# Editing a minibinder against a DUF726 protein

Let's begin with an isoleucine. It sits in a helix of our target, a DUF726 domain-containing protein from Enterobacterales, and our starting design, an 88-residue minibinder, gathers side chains from two helices around it.

Here is the target: MYAYNLVKNKYNLIEIELYNEKAKGMPVVIAPGFLTYNDKSWAIKLSKVIKSPIIFVNWQSSNSNELLKKSIIPIVSGLAMPQLSVNIPINVIMMIKKVWDECSQDSYHAGDRLACFLNDVWDEDDRAIFLGHSLGVRIITGAMSRLNNKNICSSVSIAGAMPREYYEINLKLCKDYKSIEHINIYNDKDRVLQLLYKLGEWEFKNKPIGLSESSLGNVKNINLNLGHLSCFSNENFIRFISGYYMQKRAEYYASNKI

And here is the starting binder: MEDFDKKLEEALEELEKNQGKNKKLNKEEKRALKKKIRRLARAIIATDDEFERSNFLLALIIAAFKYSGGNVEAVQKFKRMLLKFLKR

Backbone model:
Amino acid sequence: MYAYNLVKNKYNLIEIELYNEKAKGMPVVIAPGFLTYNDKSWAIKLSKVIKSPIIFVNWQSSNSNELLKKSIIPIVSGLAMPQLSVNIPINVIMMIKKVWDECSQDSYHAGDRLACFLNDVWDEDDRAIFLGHSLGVRIITGAMSRLNNKNICSSVSIAGAMPREYYEINLKLCKDYKSIEHINIYNDKDRVLQLLYKLGEWEFKNKPIGLSESSLGNVKNINLNLGHLSCFSNENFIRFISGYYMQKRAEYYASNKI
Amino acid sequence: MEDFDKKLEEALEELEKNQGKNKKLNKEEKRALKKKIRRLARAIIATDDEFERSNFLLALIIAAFKYSGGNVEAVQKFKRMLLKFLKR
Repeated sequence: MYAYNLVKNKYNLIEIELYNEKAKGMPVVIAPGFLTYNDKSWAIKLSKVIKSPIIFVNWQSSNSNELLKKSIIPIVSGLAMPQLSVNIPINVIMMIKKVWDECSQDSYHAGDRLACFLNDVWDEDDRAIFLGHSLGVRIITGAMSRLNNKNICSSVSIAGAMPREYYEINLKLCKDYKSIEHINIYNDKDRVLQLLYKLGEWEFKNKPIGLSESSLGNVKNINLNLGHLSCFSNENFIRFISGYYMQKRAEYYASNKI
Repeated sequence: MEDFDKKLEEALEELEKNQGKNKKLNKEEKRALKKKIRRLARAIIATDDEFERSNFLLALIIAAFKYSGGNVEAVQKFKRMLLKFLKR
């Protein structure tokens, strides 16, 4: 409640929603992705299994046309299916491209705003785990690279819609970079991510981190066959994330002997 | 094969002739887009993966839209030519 009101008044591009706000323990910062700004289901599911504060970053609430975004969600799903995509009008395709380009640009700025918020409310004693999905990976890695303190316990990138090289650059810019372990959850057959990346006119050789492995020694790459828009409907995936959180929390407290 | 290349060049000429109202491209931009459209068209014909082909077609539509100055009707004609050739 408190942090939500502060962010809403100071950082127009993002809105913060808190789950388990009175709980003790290491907070989890969650940034959703493209066309998932209203889907809070994984934050709700995680809040039931993780007994710590969850900081959910709603970053698509600003000047995005909410009605337009709601109408294109089923079309994007259809574009990812070859037999349906041939019937979609060209002007609709160009509209979706425009929305994607705007969201991609906004994700960059949302990362800056998140860093401002976290730097305002955190000090050197605060630690968190960062979770990003799709374009949300740009938000969490952008924010992490701009933190004033050593606030990062770990991060999880899920179907990251970010060039691998930029993902790696942002990780290298984090305070205490060499001591932090990250997870890259990717699926080289993620058809929706393949489609969305083509819409952005990315170079064919510049694969997103959600379709590829990072070469950084402190990144653990995990190939999981998860759907881009439906991965958080998978209860086993939710349990995997919860287990990873519990492991990293335990390792952090053991290392600090508190 | 040679038949496809000839039809591809004819379709590219038609795209260039039927310009929309969007910002005009300079000579270097046109050359780069034309090269990209050729590569994508050949990739669409050559691939046997339906998901890859669909993604190449989408990228081609975007490039053709820019090349034609936003002329949706001209891009539709170009798309139909490719789809007919794939049915052969």

That isoleucine is the target's I90, and the binder approaches it and its surroundings with helices 3 and 4. Every structure and every verdict on binding here is a computer prediction, with nothing measured. Each design is made from the best so far, the incumbent, and compared with it. Edits always name binder residues.

## F51P

The binder's F51, in helix 3, rests against the target's P82 and R191. We make it proline.

The calculation strongly disfavors this, and the binder no longer finds a convincing position. Proline removes both the aromatic ring and a backbone hydrogen-bond donor, so packing and helix may suffer together.

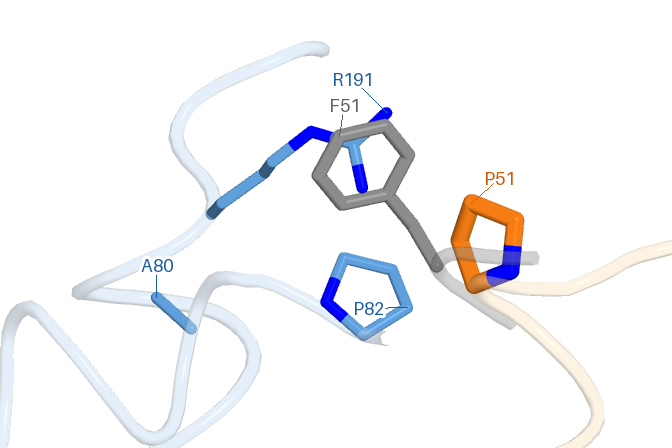
F51P near the target's A80, P82 and R191, with the old side chain gray, the new one orange and target residues blue. Throughout, dashed lines are the polar contacts of just the one model drawn; the text goes by what most predictions agree on, which may be fewer bonds.

## E50T

One step back, E50 also leans on the target's P82. It becomes threonine.

This design is disfavored. It has no reliable placement from which to read contacts, and the original contact alone does not explain why threonine does worse.

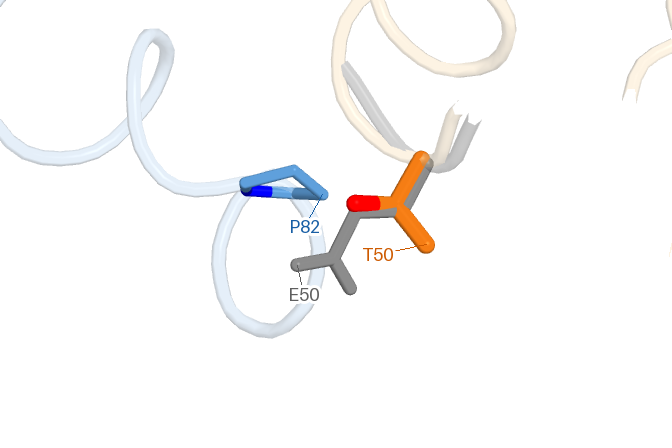
E50T beside the target's P82.

## F65K

Farther along helix 3, F65 lies against the target's M94. We try lysine.

The calculation comes down heavily against it, leaving the complex uncertain. Methionine pairs well with aromatic rings, and a flexible, charged chain is probably a poor substitute.

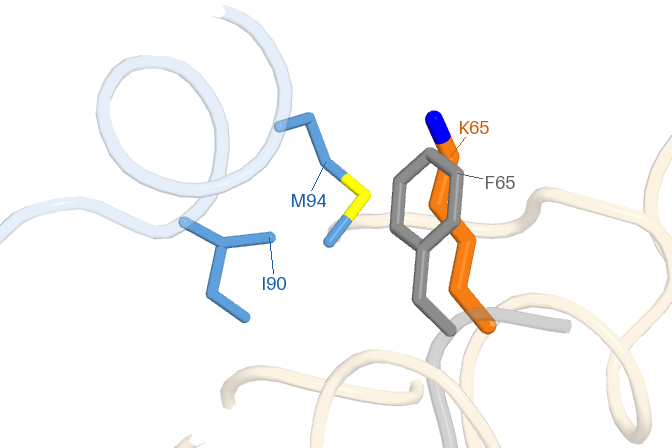
F65K with the target's I90 and M94.

## V72M

In helix 4, V72 is one of the residues around the target's I90. Here it becomes methionine.

The edit is strongly disfavored, with no trustworthy docking. Methionine is still nonpolar, so the likely trouble is shape: a long chain where a compact one fitted.

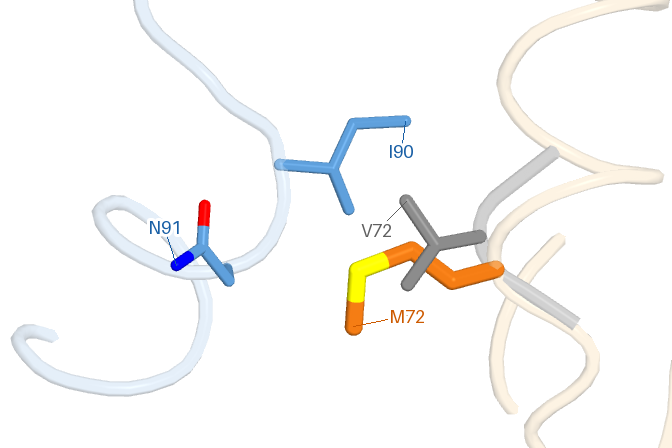
V72M with the target's I90 and N91.

## F51L/K66G

Now two edits in helix 3. F51, against the target's P82 and R191, becomes leucine, and K66, which forms a salt bridge with the target's E201, becomes glycine.

Together they are strongly disfavored, and no dependable arrangement emerges. We lose a ring and a charge pair, and glycine may loosen the helix. We cannot apportion the blame.

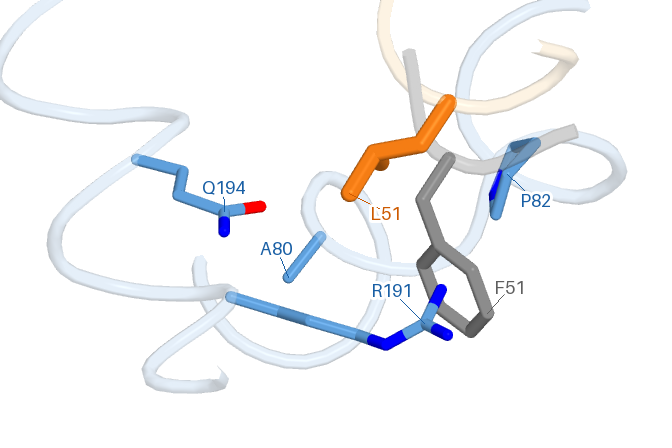
F51L with the target's A80, P82, R191 and Q194.

## I62H

I62, in helix 3, touches the target's K97, L199 and E201. We substitute histidine.

The calculation disfavors this by a wide margin and cannot place the binder with confidence. Although two of those neighbors are charged, their side chains have nonpolar stems, which plausibly suit an aliphatic partner better than a polar ring.

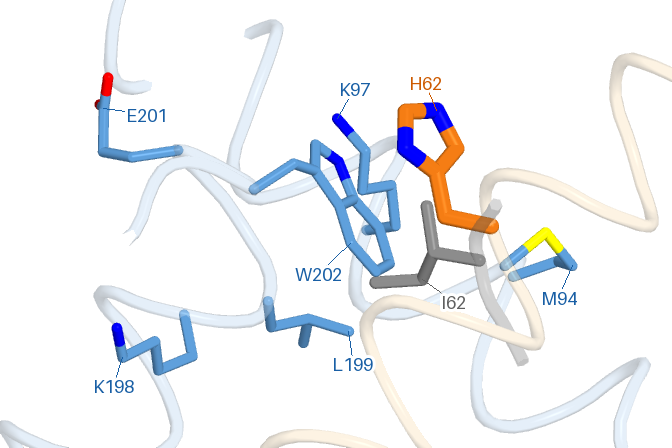
I62H among target residues including K97, L199 and E201.

## V72E/L83P

Back in helix 4, V72, on the target's I90, becomes glutamate. L83, which only grazes the target's V86, becomes proline.

This pair is heavily disfavored, and the binding geometry is unresolved. A charge against isoleucine could do that, and so could a proline within the helix.

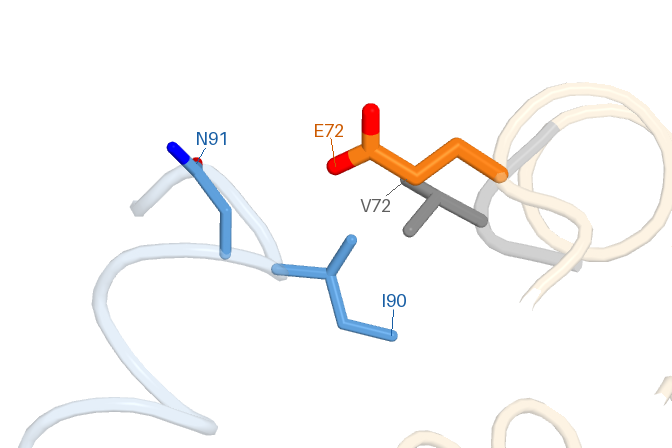
V72E with the target's I90 and N91.

## L58I/L83A

L58, in helix 3, nestles among the target's I93, L195 and L199. It becomes isoleucine, while L83, just brushing the target's V86, becomes alanine.

The result is strongly disfavored, with no settled position on the target. Both edits look mild, and the contacts do not tell us why the pair costs so much.

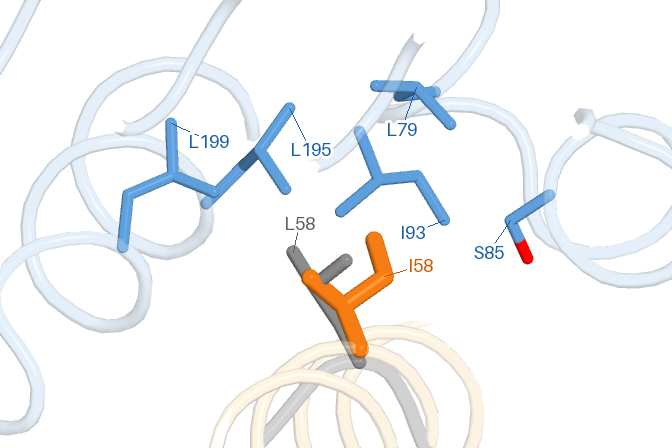
L58I among target residues including I93, L195 and L199.

## Q76M

Q76, in helix 4, also lies against the target's I90. We replace it with methionine.

Against the incumbent, still our starting design, this is strongly disfavored and yields no credible complex. A nonpolar chain might seem natural here, but perhaps glutamine's amide matters in a way the starting contacts don't show.

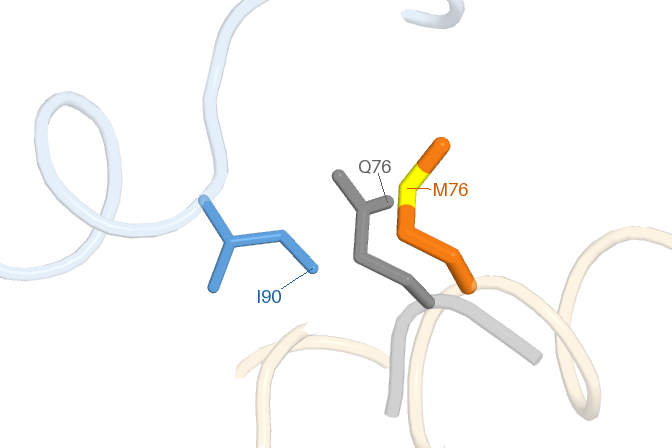
Q76M beside the target's I90.

## E50P

We return to E50 and its contact with the target's P82, this time with proline.

The calculation favors it, and E50P joins the incumbent. P50 keeps the contact with P82. Since threonine also removes the charge and is disfavored, charge alone is an unlikely explanation. Proline often suits the beginning of a helix, and it may steady this end of helix 3.

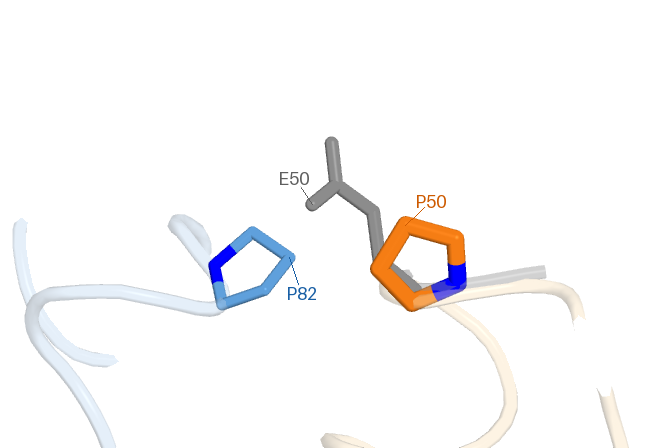
E50P beside the target's P82.

## L58I/F65Y

L58, among the target's I93, L195 and L199, again becomes isoleucine. Alongside it, F65, on the target's M94, becomes tyrosine.

This combination is favored, and we carry both edits forward. I58 contacts just L195, while Y65 stays on M94, preserving the ring that lysine lacked. Neither edit can claim the gain alone. Isoleucine is evidently acceptable at 58, so its earlier showing may reflect L83A or the different background.

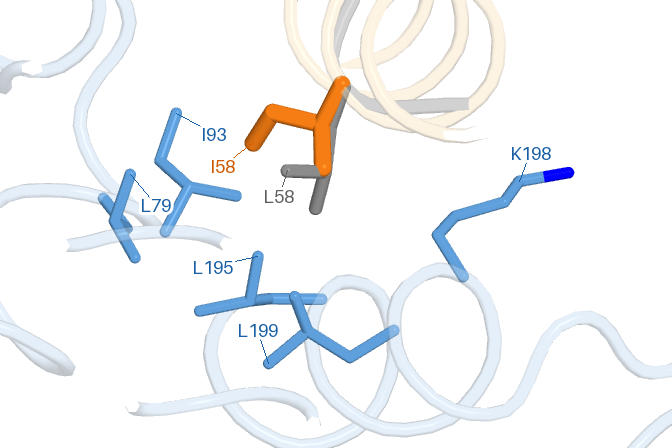
L58I among target residues including L79, L195 and L199.

## L57I/K87N

L57, in helix 3, makes only glancing contact with the target's V86, and becomes isoleucine. K87, in helix 4, has no consistent target partner, and becomes asparagine.

The calculation disfavors the pair, so the incumbent stands. I57 settles against the target's S85, N87 skims V86, and the binder's K66 gains packing with E201. These added contacts do not explain the decline.

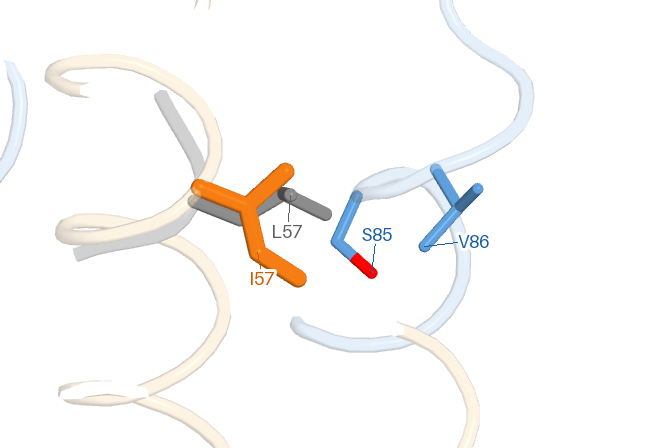
L57I with the target's S85 and V86.

## A59V/I62V/K87N

In helix 3, A59, with no regular target contact, becomes valine, and so does I62, which touches the target's K97, L199 and E201. K87, also without a steady partner, becomes asparagine.

The trio is favored and makes our new incumbent. V59 reaches the target's K198, V62 meets M94 and K97, and N87 has no lasting contact. The binder's N55 and F56 pick up L195 and K198, respectively. There are costs: P50 leaves P82, K79 loses packing with V86, and K66 nears the like-charged K97.

Adding bulk at 59 while trimming it at 62 may seat the helix better, though we cannot separate the three edits.

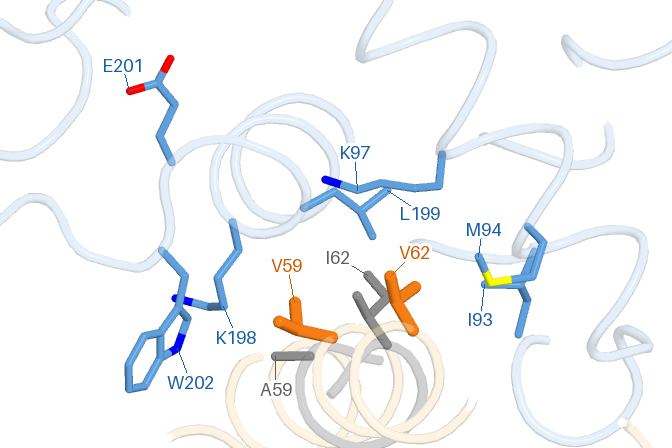
I62V and A59V with target residues including M94, K97, K198 and W202.

## K79L

The binder's K79, in helix 4, donates a hydrogen bond to the backbone of the target's V86. We change it to leucine.

The calculation favors the swap, and we keep it. L79 lies against the target's I88 and I90, and the whole binder shifts. Its L33 reaches W202, F51 meets Q194, and N55 hydrogen-bonds to Q194. Meanwhile F51 leaves M81 and P82, and S54 leaves P82. Nonpolar packing on two isoleucines plausibly outweighs one exposed hydrogen bond, though the shift may contribute too.

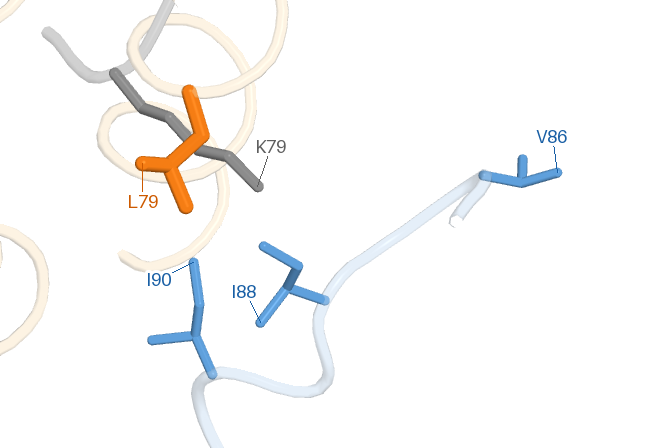
K79L with the target's V86, I88 and I90.

## V59Y

V59 now sits against the target's K198 and W202. We enlarge it to tyrosine.

This is sharply disfavored, and the model loses any clear placement. The position has accommodated alanine and valine, so a large ring probably overfills the space.

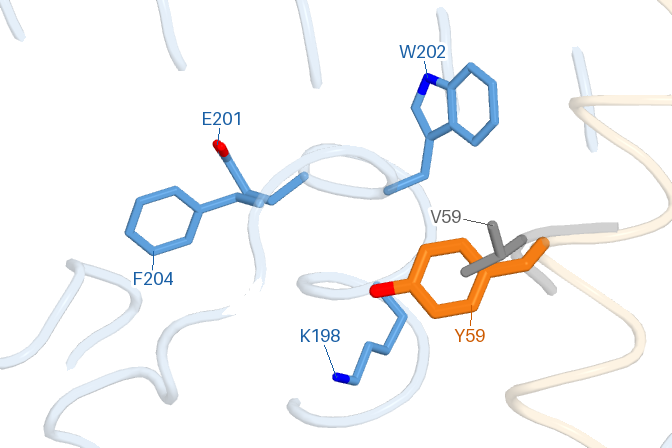
V59Y with the target's K198, E201, W202 and F204.

## Y65I/L86F

Y65, on the target's M94, becomes isoleucine. L86, in helix 4 and only lightly touching the target's P82, becomes phenylalanine.

The calculation strongly disfavors this design, leaving its docking in doubt. Losing the ring at 65 would fit what we saw with lysine, but the added bulk at 86 could also be responsible.

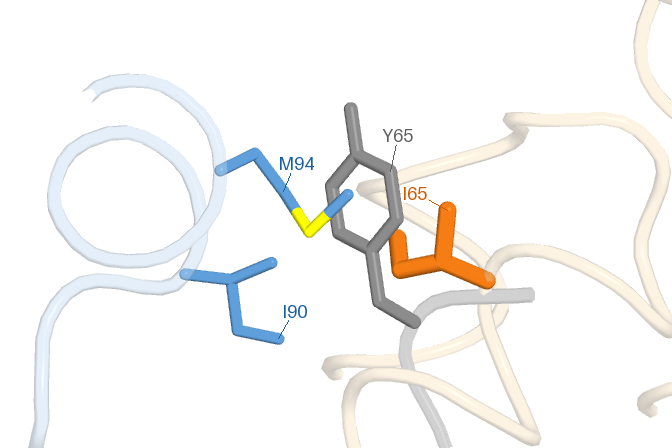
Y65I with the target's I90 and M94.

## What this target wants

The best design carries E50P/L58I/A59V/I62V/F65Y/K79L/K87N. It is strongly favored over the start, with a confidently predicted interface.

Here is its sequence: MEDFDKKLEEALEELEKNQGKNKKLNKEEKRALKKKIRRLARAIIATDDPFERSNFLIVLIVAAYKYSGGNVEAVQKFLRMLLKFLNR

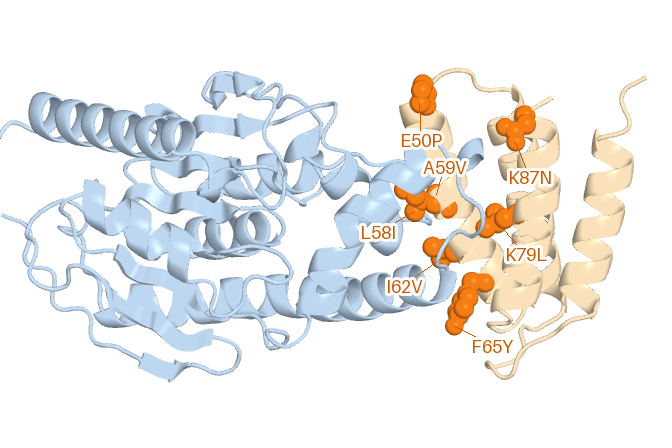
The final complex, with the target pale blue, the binder pale orange and side chains that differ from the start as orange spheres.

The predictions favor a nonpolar collar around the target's I90, supplied by the binder's I61, V72, V75 and L79. Q76 joins it and also hydrogen-bonds to the backbone of the target's I88.

Along helix 3, they favor proline at 50 and an aromatic ring at 51, against the target's R191 and Q194, with N55 hydrogen-bonding to Q194. Position 58 takes a branched aliphatic chain against the target's L79, L195, K198 and L199. Small nonpolar residues suit 59 and 62, which help surround the target's W202, and an aromatic ring suits 65, against M94. Several of these preferences rest on combined edits.

As for what to avoid, the calculation disfavors threonine at 50, proline at 51, tyrosine at 59, histidine at 62, lysine at 65, and methionine at 72 or 76. Nonpolar character alone is not enough: the predictions favor side chains whose size and shape fit each spot.